Biochemist: The target is an orphan protein from Paraglaciecola: MKFLLGLMLSLTLFGAVADEGDVADAALIAELKQYCNDIAEEDGTGGQNLNTFLLECVNNELTNEGYQKVEKI

The starting nanobody, numbered sequentially like the target, is: QVQLQESGGGLVQAGSSLRLACAATGSRYPFIRFGWYRQAPGKQRGMVAIIKLENRTEYADSVKGRFTISRDNAKNTVYLQMNSLKPEDTATYYCHALELAFPGGGLISLDYWGQGTQVTVSS

Backbone model:
């Protein structure tokens, strides 16, 4: 009874998670957020809330690079 | 206005090395992609090597292990070290930079290209 559960929980997988795109690491998201903030400072946000602008800008680049979108910035 | 100036091309024998440099002026903030494309006669222009945010790099399969991209942020310059050159590497090499901008109507990509530098690799 206890043998099969232990075996399935011990499986470690190399390779991509079977999702739409890779999960971006925190360092990439932080640098991308700073990049998008530089755009907002230089060009403005067109009247958008800053957090809304940053999320859209970060997600635009994440999807161009094959990463999953994030829900919060 | 952003301008890109390539240097370092030339005529060399197979097995030789070359180092290309591309200096950028007029940028307002770092490029989101900075790197090299090449075009041989009768071929489409193709990516060779790109350096991205967090120094993430991407290489064409045909150059992996032989070419190395790097940049010097203080000089706003990207380099391509090309080792073990082959006749198949003969092409015009173009510097490319990409930035994002928000000029008031939406987020856009702005592409900048150098004039190109010739690399010729003889047998």

Structural biologist: All structures here are computed rather than measured, so every effect on binding is a prediction.

Biochemist: What does R33P/L53S/R56V in the nanobody do to the strength of the complex?

Structural biologist: It is predicted to weaken it greatly. In the baseline, R33 forms salt bridges with target E61 and E65, L53 rests on target E31, L32 and Y35, and R56 on target L28. The mutant cannot be placed reliably, and no single mutation can be blamed.

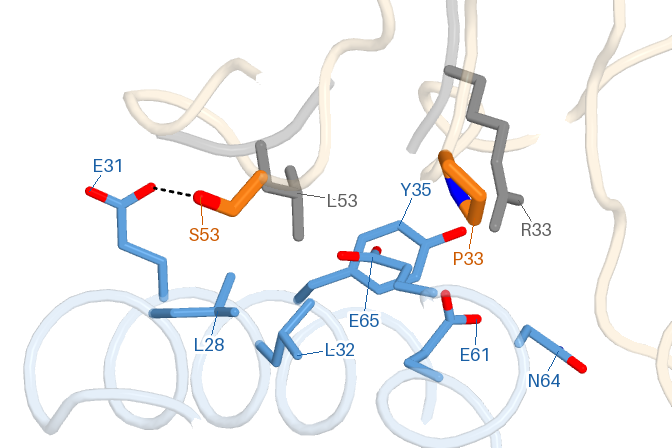
L53S and R33P near target E31, Y35, E61 and E65, with old side chains gray, new ones orange and target residues blue. Here and below, any dashes link polar atoms that lie close in one sampled model; the description keeps to bonds found in a majority of the models.

Biochemist: Does F31L/E54K leave binding unchanged?

Structural biologist: No, predicted binding goes down. Lysine removes a like-charge pairing with target D25 and E31 but gains no salt bridge. Binder position 31 loses its faint touch on target Y35, and binder R28 leaves target E42.

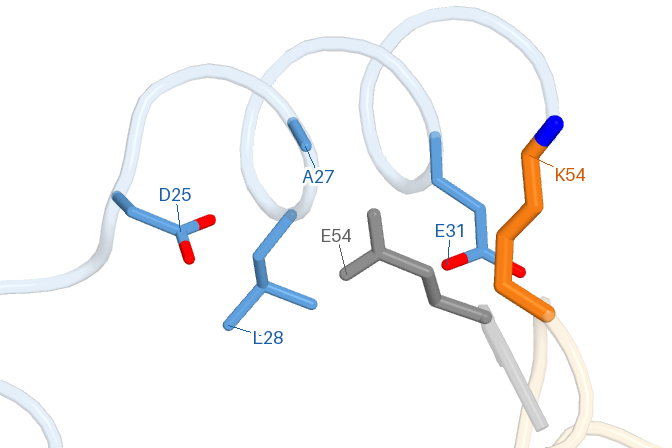
E54K beside target D25, A27 and E31.

Biochemist: Is I32P/E54D a better binder, worse or equivalent?

Structural biologist: Much worse in the model, with no dependable pose. Binder I32 normally lies against target Y35 and E61. Proline may distort CDR1, while aspartate keeps a negative charge in an acidic neighborhood.

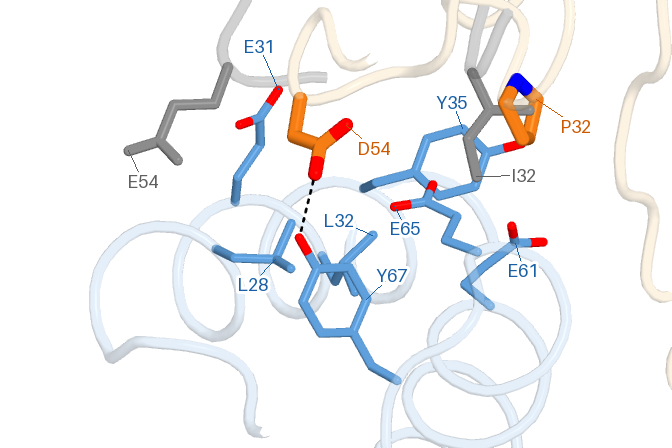
E54D and I32P near target E31, Y35 and E61.

Biochemist: How would binding shift with P103N/L107T?

Structural biologist: It would likely weaken. Neither residue at 103 holds a steady contact. At 107, leucine covers target C57 and N60, whereas the smaller threonine reaches only C57. Binder F102 also loses its backbone hydrogen bond to target D43.

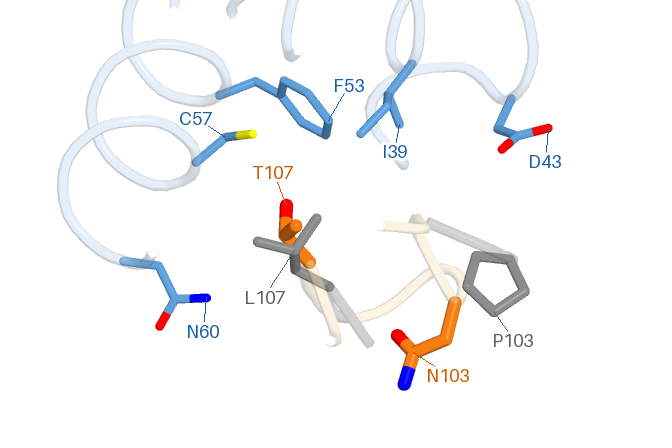
L107T and P103N with target D43, C57 and N60.

Biochemist: What does I32W/E54I do to the complex?

Structural biologist: It sharply weakens predicted binding, leaving the pose uncertain. Tryptophan may fit poorly where isoleucine meets target Y35 and E61, but its effect can't be separated from that of E54I.

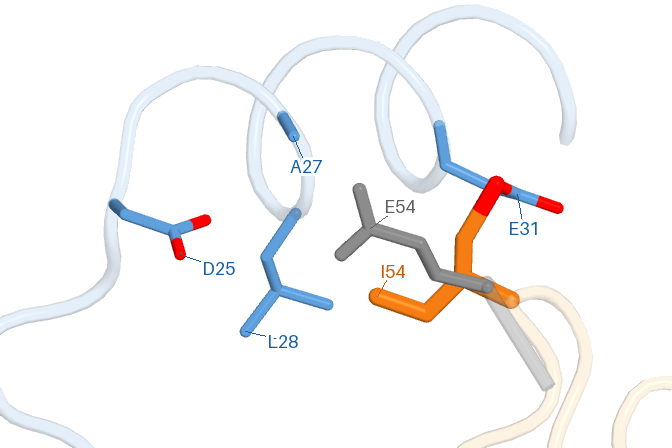
E54I beside target D25, A27 and E31.

Biochemist: Does K52L leave binding unchanged?

Structural biologist: Yes, the prediction is about the same, and the baseline stays. Leucine only grazes target E65, and both K52 and binder R33 lose their salt bridges to it, suggesting these are dispensable here.

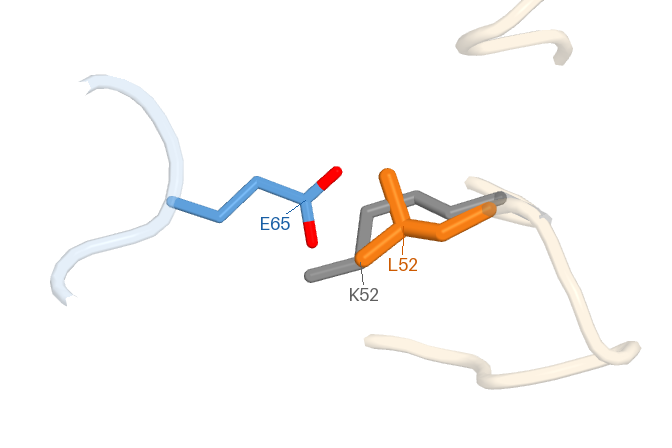
K52L beside target E65.

Biochemist: How does F102Y/L107F rate?

Structural biologist: It is a better predicted binder and becomes the baseline. Tyrosine keeps the contacts with target D43, T45 and F53, gives up G46 and adds a hydrogen bond to Q48. Phenylalanine at 107 extends leucine's footprint to target F53 and E56. Either or both could be responsible.

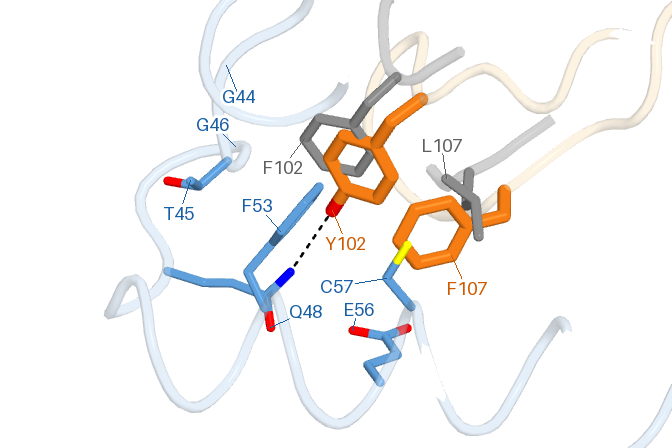
F102Y and L107F among target T45, Q48, F53, E56 and C57.

Biochemist: How would binding respond to R56K/Y102H/F107M?

Structural biologist: It would probably weaken. Lysine lacks arginine's hydrogen bond to target Y67, and histidine exchanges the bond to target Q48 for one to the G44 backbone. Methionine reaches target I39 but abandons E56 and N60.

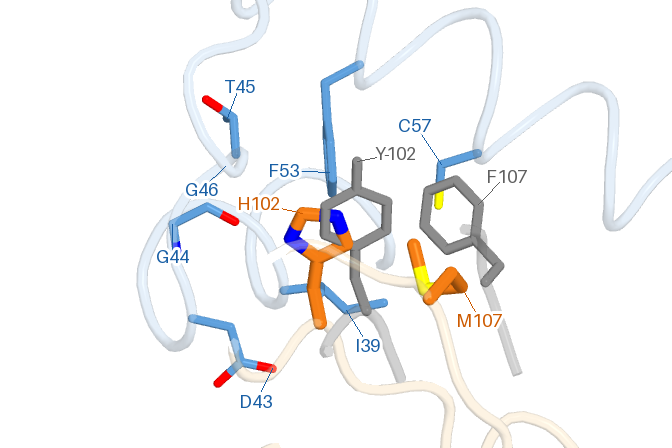
Y102H and F107M near target I39, G44, F53 and C57.

Biochemist: What does F107N do to the strength of the complex?

Structural biologist: It greatly weakens the modeled complex. Asparagine keeps only target N60, losing F53, E56 and C57, and backbone hydrogen bonds from binder P30 and Y102 disappear. This lone mutation suggests that the large nonpolar ring steadies the wider interface.

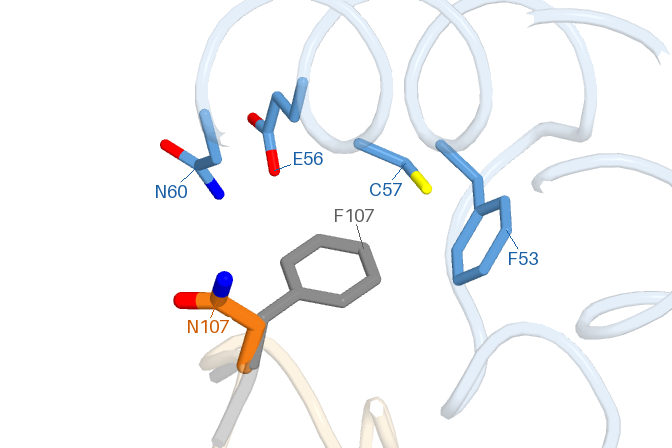
F107N facing target F53, E56, C57 and N60.

Biochemist: Does I32K/Y102Q leave binding unchanged?

Structural biologist: No, expected binding falls. Lysine gains a salt bridge to target E61, but binder R33 loses its own. Glutamine retains target F53 while giving up D43, T45 and Q48, perhaps for want of a ring to span that loop.

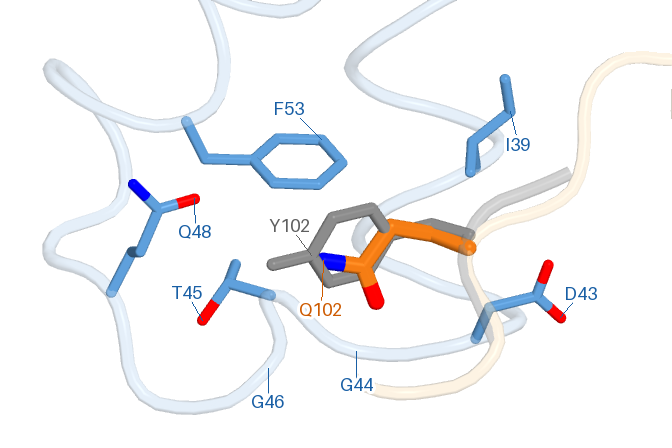
Y102Q near target D43, T45, Q48 and F53.

Biochemist: Is L100N/F107Y better, worse or equivalent?

Structural biologist: Far worse, by prediction. Asparagine hydrogen-bonds to target E61 but gives up leucine's packing against Y35 and I39. Tyrosine bonds to target N60 yet leaves F53, E56 and C57. The new polar contacts apparently fail to repay the lost packing.

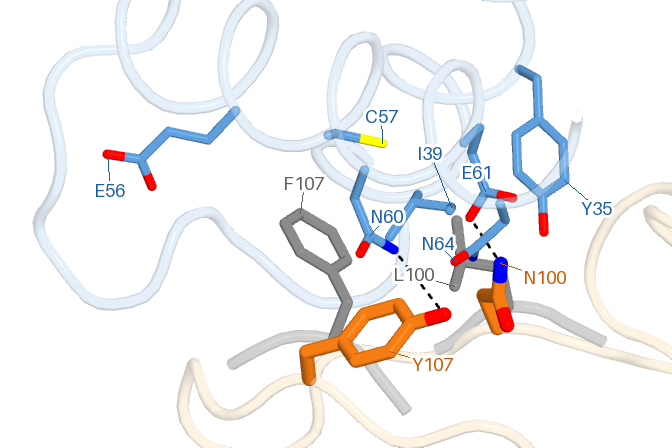
F107Y and L100N near target Y35, I39, N60 and E61.

Biochemist: How would binding shift with L100T?

Structural biologist: It would probably strengthen, making this the baseline. Threonine keeps the backbone hydrogen bond to target Y35 and the packing against Y35 and I39, and also touches and hydrogen-bonds to E61. Having both a methyl and a hydroxyl seems to suit this mixed surface, even though binder P30 loses its bond to Y35 and binder R33 its salt bridge to E61.

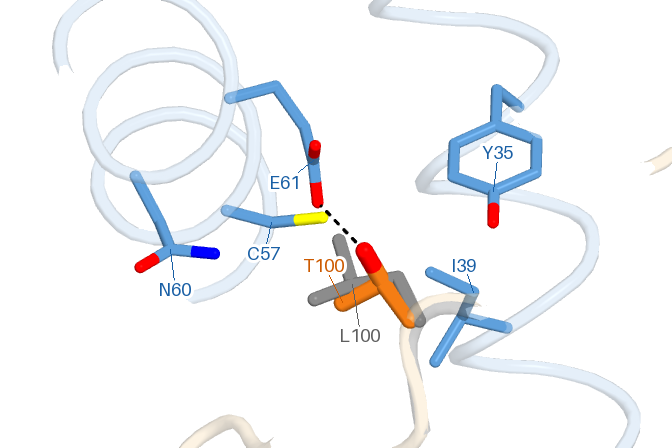
L100T among target Y35, I39 and E61.

Biochemist: What does K52R/E54S/A101R do to the complex?

Structural biologist: It strengthens predicted binding, and all three carry into the baseline. R52 pairs with target E31 as well as E65, S54 hydrogen-bonds to E31, and R101 forms a salt bridge with target D43, which alanine hardly reached. Binder R56 moves from target L28 to pair with D25. Better charge matching plausibly explains the gain, though no mutation is isolated.

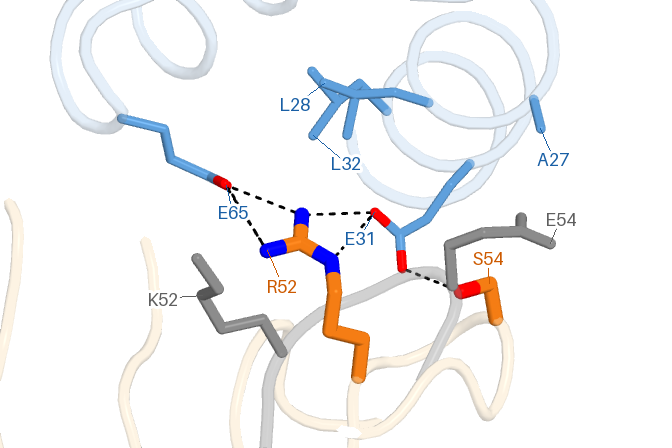
E54S and K52R near target E31 and E65.

Biochemist: Does T100Q/F107K leave binding unchanged?

Structural biologist: No, predicted binding drops steeply, and no trustworthy pose emerges. Long polar side chains replace the compact threonine at target Y35 and I39 and the ring at target F53 and C57. Positive charge alone evidently does not suffice.

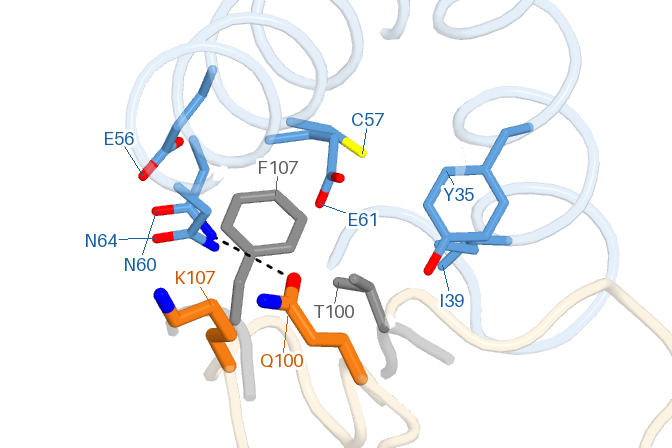
T100Q and F107K near target Y35, I39, C57 and E61.

Biochemist: How does Y29Q rate?

Structural biologist: It is a worse predicted binder. Tyrosine lies across target Y35, D38, I39 and E42, while glutamine keeps only Y35. Binder I32 and R52 also let go of target E31, so the ring may help position neighboring loops.

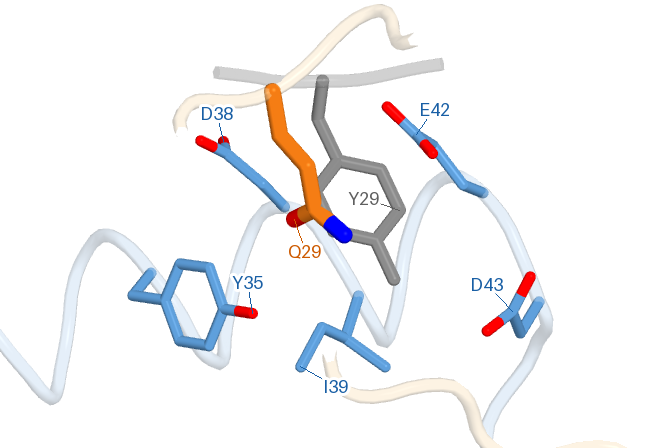
Y29Q against target Y35, D38, I39 and E42.

Biochemist: How would binding shift with T100E/F107L?

Structural biologist: It would likely weaken a great deal. Glutamate hydrogen-bonds to target Y35 but brings negative charge close to E61. Leucine touches target I39 and N60, leaving F53, E56 and C57 uncovered.

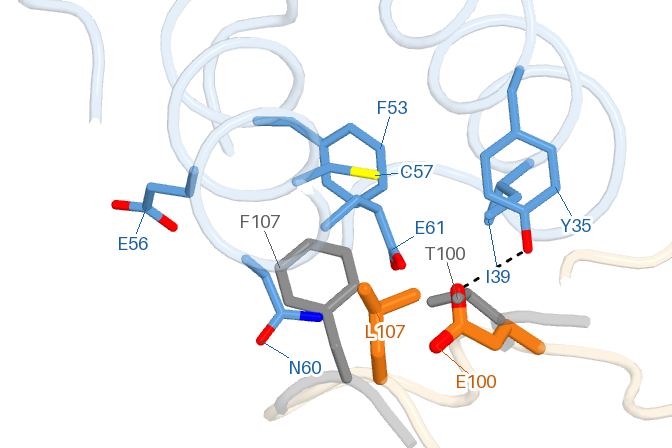
T100E and F107L near target Y35, I39, F53 and E61.

Biochemist: Which design is best overall?

Structural biologist: The one carrying K52R/E54S/L100T/A101R/F102Y/L107F, predicted to bind far better than the start, with a confidently modeled interface: QVQLQESGGGLVQAGSSLRLACAATGSRYPFIRFGWYRQAPGKQRGMVAIIRLSNRTEYADSVKGRFTISRDNAKNTVYLQMNSLKPEDTATYYCHALETRYPGGGFISLDYWGQGTQVTVSS

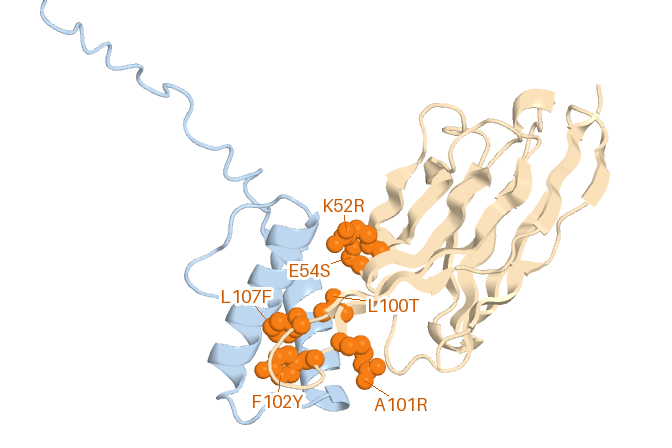
The whole final complex, with the target pale blue, the binder pale orange and side chains differing from the start as orange spheres.

Biochemist: What does this target want from a binder?

Structural biologist: The predictions favor close packing surrounded by positive charge. Single mutations give the clearest support to binder F107 over target F53 and C57, Y29 along the helix bearing target Y35 and I39, and T100 linking those two residues with target E61.

With less certainty, they favor tyrosine at binder 102 for target T45, Q48 and F53, isoleucine at 32 against target Y35, serine at 54 for target E31, and arginines at 52 and 101 for target E31, E65 and D43.

They disfavor small or polar replacements for the rings at 29 and 107. Judging from combined mutations, it is also best to avoid proline at 32 or 33, acid at 100, and hydrogen bonds gained at the expense of packing.